# A helical minibinder against a tail assembly chaperone

One target arginine does double duty at this site, pairing with a binder aspartate while lying against hydrophobic binder side chains. It belongs to a tail assembly chaperone from Dclasvirinae, here paired with a 67-residue minibinder.

Target: MPEISEQELEELRRIREEALAQERARKSAEIEEQAKKAALSALAEAEENKFAVKGWGKDVVRKTFDIQCPSGQWCHAKTLTIEDAMSLGLLDSLDLFTSTLMAPIMANDEDKERAEEERNAGLLNSLKDSGKRASFFGTVNRVTAHCVLKPRVVLEDDGNLPEGTVFADDIPFADKMHIFRSVFGGMGNSTMNTFREGPEGSVAAVPDGAPVQDASE

Starting binder: SLEELLSFLEEIKEILEKLIKQVAESSSGGGDDDDDNKIIYLMLEWLLAVVEFLIEAVREEMRRRSQ

Predicted complex (target, then binder):
């Protein structure tokens, strides 16, 4: 017979689960900080190398090119450097994972599937938060405004936009996504173009829905 | 280490790919929940693109250090 009552055993499980959750949160924060430090270290090394003159070239830092967006609209854009990406807050977009990533790692095989389902449900639920959504789409707009040279993309619409200027919110999200995927190739040109089929056309439900909305935004 | 960071980012990528598939399959019905799922899908696709960007940055740094 066990010396511990079921009530005490359940309490010990709750204490263990809380301790594991705190440890997962601490580890997630360490990993995020390590990611930020590694990115900053790469930037520092790139900064040091720029005085060597070998990396001093427009093709490496300021390469520009034309992009045709899914809507059919054309734009002219520049490559995104890792320094620019960090200043635009792309790493902050990963904060979502800091507290929830490690839950399944600590589970046994049977509890692992349940822990993954709970993690996934928690992640999806956090994406319903209006503050996180506003911050998220704000980052999308900042990246677009940074990378697109023509037309000029602005982050605020004061009602008096000059000719050749577009408000970032008026650009369809599919176009902003395509621009982002097109401009990050400057960091690793040789490998960027191998996965152009994220949804390979076999998606049972097409989330982009009716094409009419894509055409006007 | 860079190897640990790369492994972490690849785990996030796998999670994002699973979530994208899950959301895409659940949004076949239409309606109010379908609009919310469309927004979530777009957010997940962007996060996946960010993670892929970071993975390539880490891999490029690893290649540089091995020279």
């Amino acid at each position: 017979m066990p010396e511990i009552s079921e009530q005490e055993l359940e309490e010990l499980r709750r204490i263990r689960e809380e301790a594991l959750a705190q440890e997962r949160a601490r580890k997630s924060a360490e990993i995020e900080e390590q990611a930020k430090k590694a990115a900053l270290s790469a930037l520092a090394e790139a900064e040091e190398n720029k005085f060597a003159v070998k990396g001093w070239g427009k093709d490496v830092v300021r390469k520009t090119f034309d992009i045709q967006c899914p809507s059919g609209q054309w734009c002219h854009a520049k490559t995104l450097t890792i320094e620019d990406a960090m200043s635009l807050g792309l790493l902050d977009s990963l904060d979502l994972f800091t507290s929830t990533l490690m839950a399944p790692i600590m589970a046994n095989d049977e509890d692992k599937e349940r822990a993954e389902e709970e993690r996934n449900a928690g992640l999806l639920n956090s994406l319903k938060d209006s503050g996180k959504r506003a911050s998220f789409f704000g980052t999308v707009n900042r990246v677009t405004a940074h990378c697109v040279l023509k037309p000029r993309v602005v982050l605020e619409d004061d009602g008096n936009l000059p000719e050749g200027t577009v408000f970032a919110d008026d650009i369809p999200f599919a176009d902003k996504m395509h621009i982002f995927r097109s401009v990050f190739g400057g960091m690793g040109n040789s490998t960027m173009n191998t996965f152009r089929e994220g949804p390979e056309g076999s998606v049972a439900a097409v989330p982009d829905g009716a094409p009419v909305q894509d055409a006007s935004e | 280490s860079l190897e640990e960071l790369l492994s972490f980012l690849e785990e996030i990528k796998e999670i994002l790919e699973k979530l994208i598939k899950q959301v895409a399959e659940s949004s076949s019905g239409g309606g109010d929940d379908d609009d919310d799922n469309k927004i979530i899908y777009l957010m997940l696709e962007w996060l996946l693109a960010v993670v892929e960007f970071l993975i390539e940055a880490v891999r490029e740094e690893m290649r540089r250090r091995s020279q």

All structures and binding effects are computed by prediction, not measured. Each mutant changes the baseline, the best binder so far, and is carried forward only where stated.

## The first helix and the flanks of the second

Hypothetically, would changing isoleucine 12 to tyrosine and aspartate 36 to serine make binding worse or better?

Result: Worse, as modelled. Binder Tyr12 hydrogen-bonds to target Thr98 but leaves Phe97, while Ser36 replaces the salt bridge to target Arg133 with a hydrogen bond. Either change could be responsible.

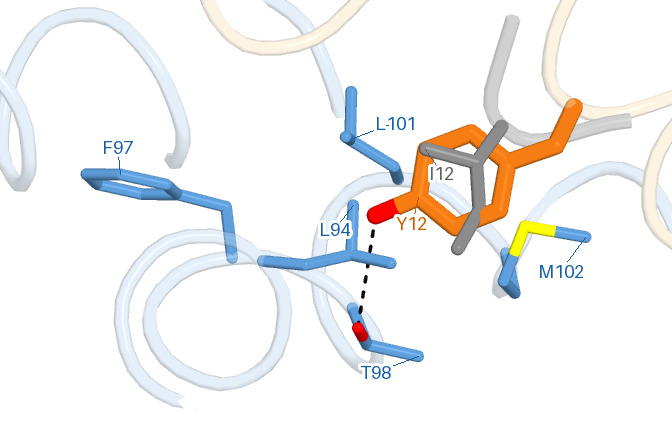
Isoleucine 12 (gray) to tyrosine (orange), with target Leu94, Phe97, Thr98, Leu101 and Met102 in blue. These views use one predicted model apiece and draw its polar contacts as dashes; only those that persist from model to model count as bonds in the text.

Does the phenylalanine 53 to methionine mutant bind less well than the baseline?

Result: No, it is predicted to bind about as well. Methionine gives up target Leu80, Ile82, Ala85 and Met187, keeps Phe184 and gains Phe180. A flexible hydrophobic chain apparently substitutes for the ring.

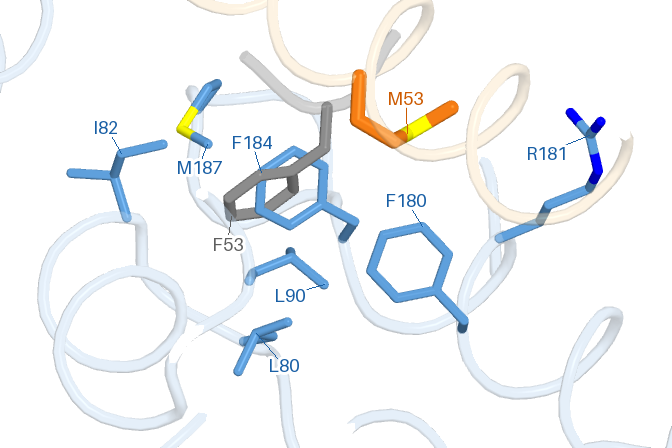
Phenylalanine 53 to methionine, with target Ile82, Phe180 and Phe184.

Is the isoleucine 40 to tyrosine mutant going to bind worse?

Result: Yes, far worse in the prediction. Both residues meet target Leu127 and Lys128, but binder Leu19 loses target Leu124. The larger ring may disturb neighboring packing.

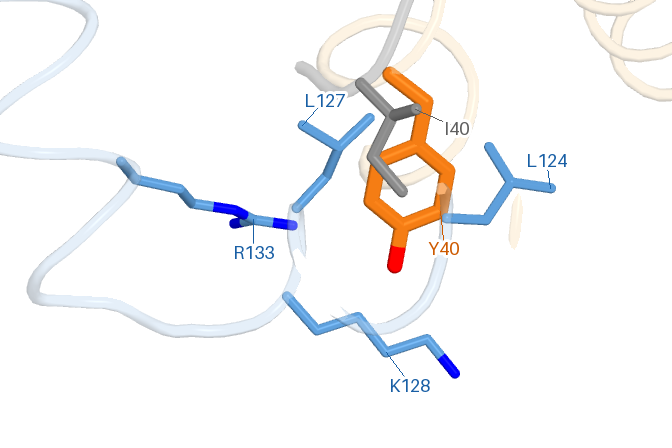
Isoleucine 40 to tyrosine, with target Leu124, Leu127 and Lys128.

True or false: changing leucine 42 to tryptophan and alanine 57 to leucine costs some binding.

Result: False; predicted binding is retained. The positions still touch target Phe173 and Ile82 respectively, and the added bulk finds no new partners.

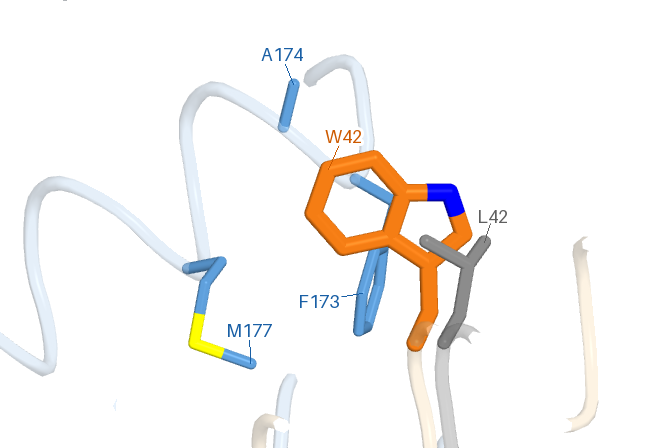
Leucine 42 to tryptophan, with target Phe173 and Met177.

True or false: the isoleucine 39 to leucine mutant outperforms the baseline.

Result: False, the two are expected to roughly tie. These similarly sized hydrophobic residues both rest against target Arg133 and Phe137.

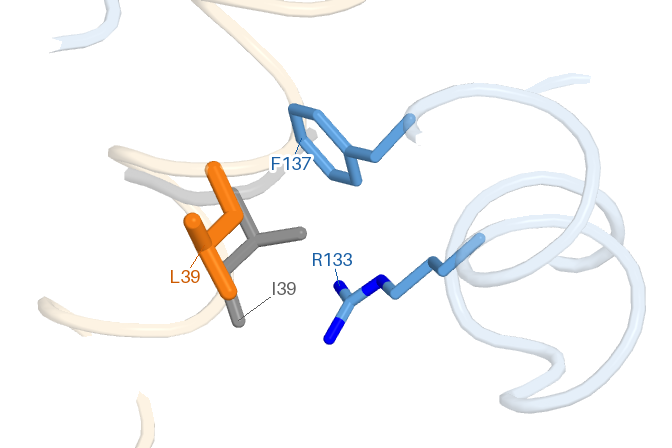
Isoleucine 39 to leucine, with target Arg133 and Phe137.

## The hydrophobic face and its edges

Does changing lysine 38 to arginine and methionine 43 to valine improve, impair or maintain binding?

Result: It impairs predicted binding. Neither residue at 38 has a lasting target contact. Binder Val43 keeps target Leu127, Phe136 and Phe137 but loses Arg133. Shorter reach is a plausible cause, though the changes are not separated.

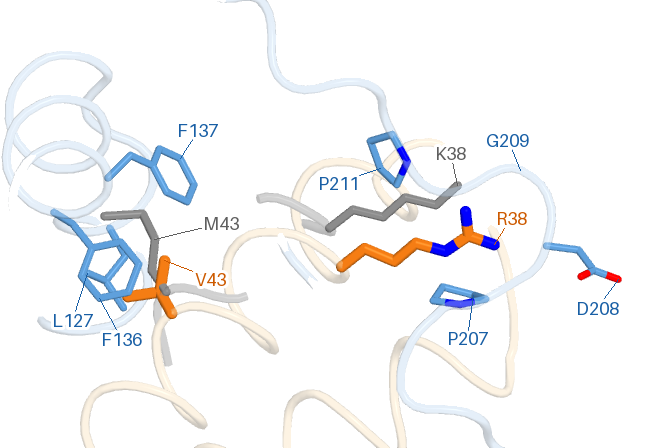
Methionine 43 to valine and lysine 38 to arginine, with target Leu127, Phe136, Phe137 and Asp208.

Would changing leucine 42 to glutamine and phenylalanine 53 to methionine make binding worse or better?

Result: Better, by prediction, and both changes enter the baseline. Binder Gln42 still touches target Phe173, while Met53 meets target Leu90, Phe180 and Phe184. Methionine alone makes little difference, which points to glutamine or the combination, but the contacts do not explain the gain.

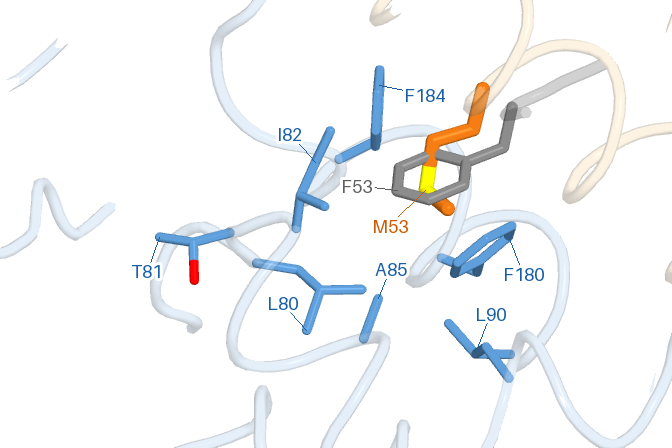
Phenylalanine 53 to methionine, with target Leu90, Phe180 and Phe184.

Does the valine 23 to tryptophan mutant bind less well than this baseline?

Result: Yes, less well as modelled. Tryptophan keeps target Leu124, but the binder shifts, and its Leu19 and Val51 lose target Leu124 and Leu94 respectively. The bulky ring may lever the helices out of place.

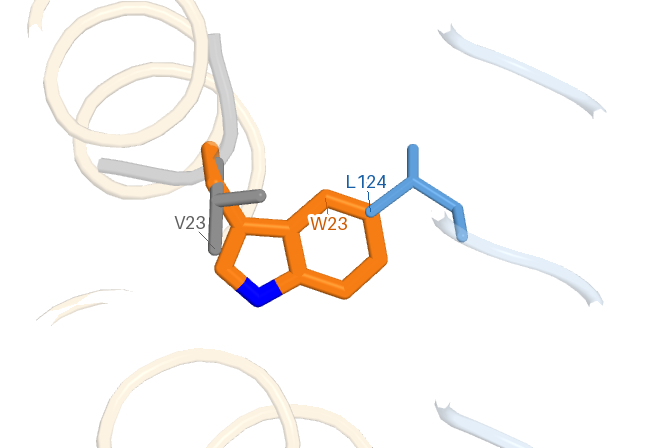
Valine 23 to tryptophan, with target Leu124.

Is a mutant changing aspartate 32 to glycine and glutamate 56 to serine going to bind worse?

Result: No, computed binding is about equal. Position 32 has no stable partner, and 56 only grazes the target around Gly188. The binder shifts, its Val50 and Val51 losing target Leu94 while its Ala57 gains a backbone hydrogen bond to target Met187, possibly in compensation.

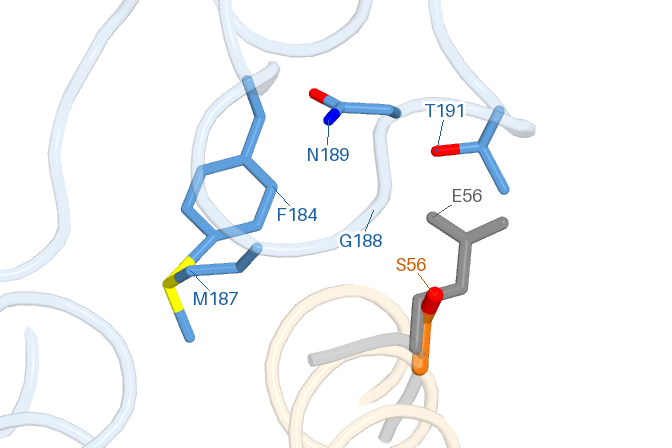
Glutamate 56 to serine, with target Met187, Gly188 and Thr191.

## The middle of the second helix

True or false: changing methionine 43 to asparagine costs some binding.

Result: True, and the predicted loss is large. Asparagine keeps target Leu127 but loses Arg133, Phe136 and Phe137, and the binder moves. A short polar amide probably suits this aromatic patch poorly, and the valine mutant also fits a need for length.

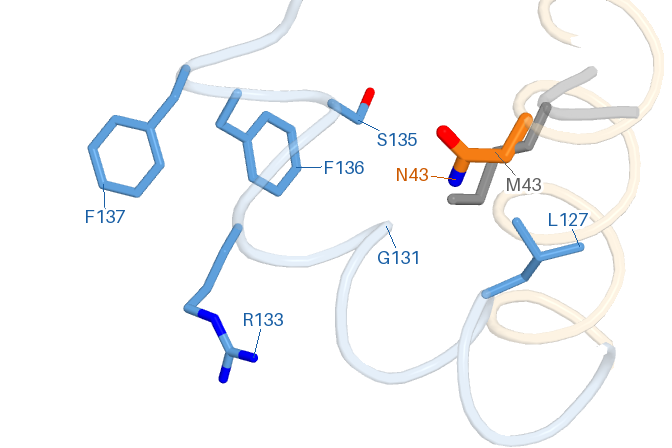
Methionine 43 to asparagine, with target Leu127, Arg133, Phe136 and Phe137.

True or false: changing leucine 44 to tyrosine and methionine 53 to tryptophan beats the baseline.

Result: False, the mutant is predicted to fall far behind. Binder Tyr44 loses target Leu127 and merely brushes Leu123, while Trp53 trades target Phe180 for Ile82 and Ala85. The binder shifts and its Leu19 loses target Asn120 and Leu124. Either ring could be too large.

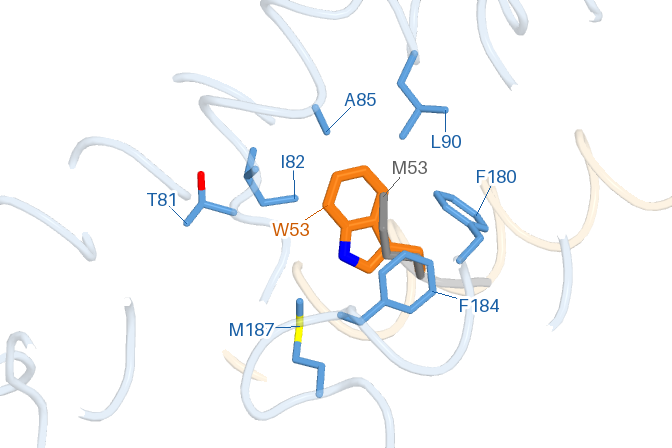
Methionine 53 to tryptophan, with target Ile82, Ala85, Phe180 and Phe184.

Does changing tryptophan 46 to leucine improve, impair or maintain binding?

Result: It greatly impairs modelled binding. Leucine retains target Phe136, Val140 and Met177 but loses Leu90, Val143, Phe173 and Phe180, and the binder repositions. Hydrophobicity alone seems insufficient in a pocket that the broad indole ring spans.

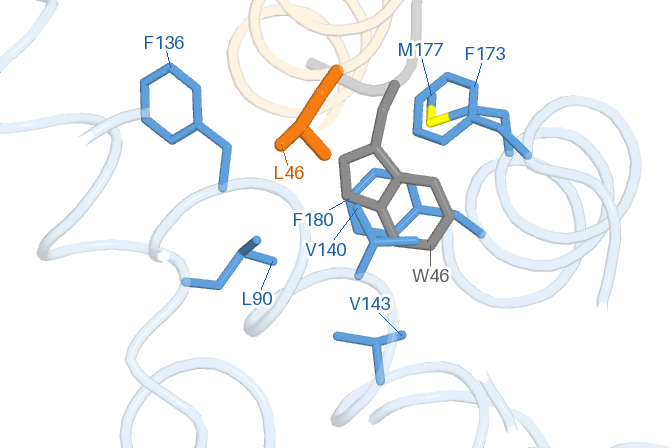
Tryptophan 46 to leucine, with target Leu90, Phe136, Val143, Phe173 and Phe180.

## Either side of the central pocket

Hypothetically, would changing methionine 53 to alanine and glutamate 56 to leucine make binding worse or better?

Result: Neither, according to the prediction. Binder Ala53 loses target Leu90 and Phe180 but keeps Phe184, and Leu56 finds no steady partner. Bulk at 53 appears dispensable here.

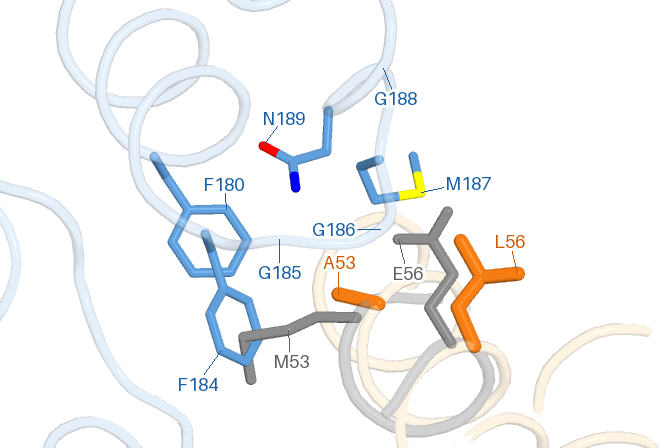
Methionine 53 to alanine and glutamate 56 to leucine, with target Phe180, Phe184 and Gly188.

Does changing serine 28 to alanine and methionine 53 to phenylalanine weaken binding?

Result: No, expected binding is much the same. Position 28 has no lasting target contact, and the restored ring touches target Ile82, Ala85 and Phe184. This again suggests that methionine is not essential to the earlier gain.

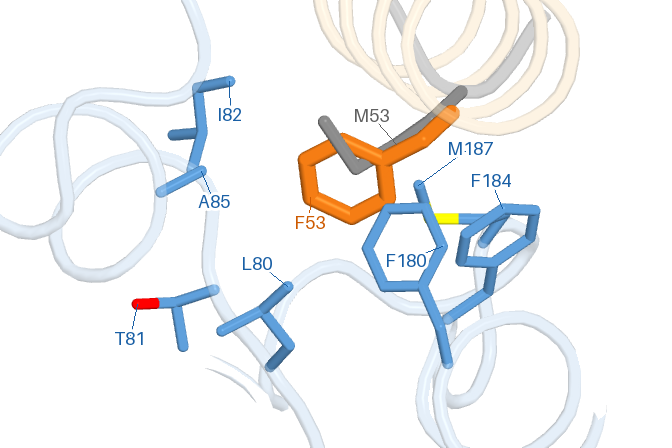
Methionine 53 to phenylalanine, with target Ile82, Ala85 and Phe184.

Is a mutant changing isoleucine 40 to leucine and leucine 54 to isoleucine going to bind worse?

Result: No, about equally as computed. Position 40 keeps target Leu127 and Lys128, and 54 keeps target Leu91. Unlike tyrosine at 40, these changes preserve size, which may explain the tolerance.

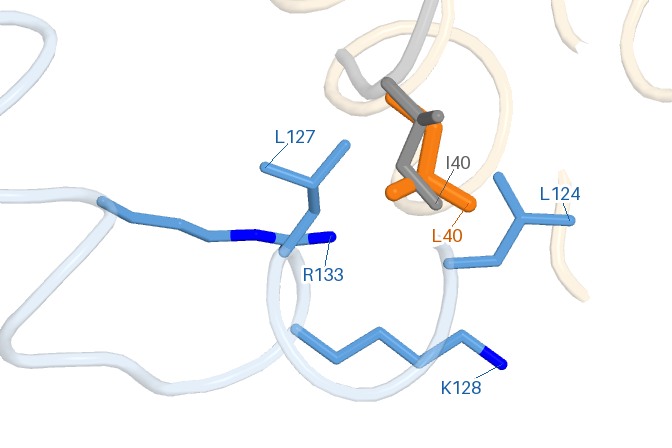
Isoleucine 40 to leucine, with target Leu127 and Lys128.

True or false: changing tyrosine 41 to histidine costs some binding.

Result: False; modelled binding holds. Neither ring touches the target consistently, so there is probably little to lose.

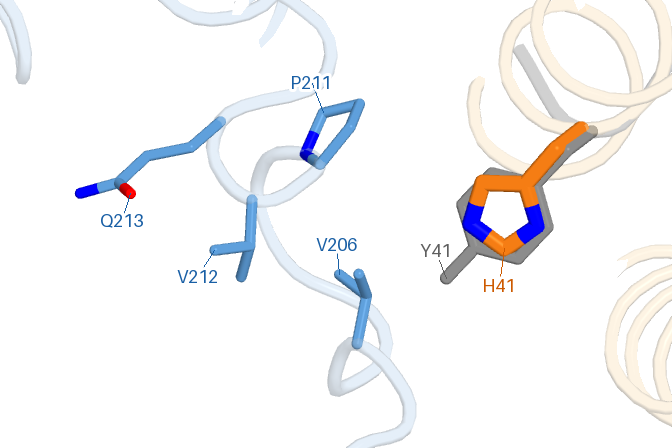
Tyrosine 41 to histidine, with target Val206, Pro211 and Val212.

True or false: the leucine 54 to phenylalanine mutant outperforms the baseline.

Result: True, it is predicted to bind better, and the change is kept. Leucine touches only target Leu91, whereas phenylalanine also reaches Leu40, Ile82, Leu90 and Leu94, apparently filling spare hydrophobic space. On the binder's first helix, Leu5 gains target Lys36 and Leu40, and Phe8 also meets that lysine.

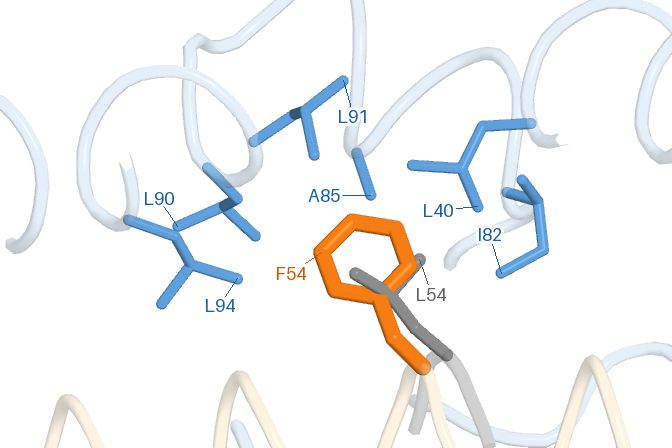
Leucine 54 to phenylalanine, with target Leu40, Ile82, Leu90, Leu91 and Leu94.

## The whole interface

The best design changes leucine 42 to glutamine, phenylalanine 53 to methionine and leucine 54 to phenylalanine. It is predicted to bind far better than the start, with a confidently modelled interface.

Final binder: SLEELLSFLEEIKEILEKLIKQVAESSSGGGDDDDDNKIIYQMLEWLLAVVEMFIEAVREEMRRRSQ

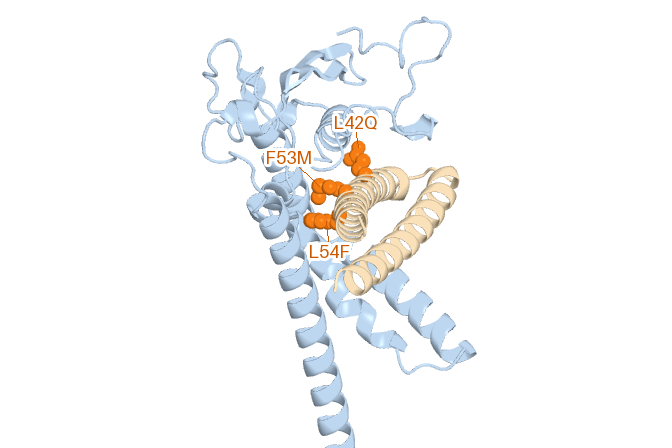
The final complex, with the target pale blue, the binder pale orange and the changed side chains as orange spheres.

The predictions favor a hydrophobic face on the binder's second helix: tryptophan at 46 between target Phe136, Phe173 and Phe180, a long nonpolar methionine at 43 against target Phe136 and Phe137, and phenylalanine at 54 among the target's leucines. Binder position 40 suits isoleucine or leucine. Glutamine at 42 is worth keeping, though its role is unexplained, while 53 accepts methionine, phenylalanine or alanine.

They disfavor shortening binder residues 43 or 46, and placing large rings at 23 or 40. Paired changes suggest, less firmly, keeping binder Ile12, Leu44 and the salt bridge from Asp36 to target Arg133, and avoiding tryptophan at 53.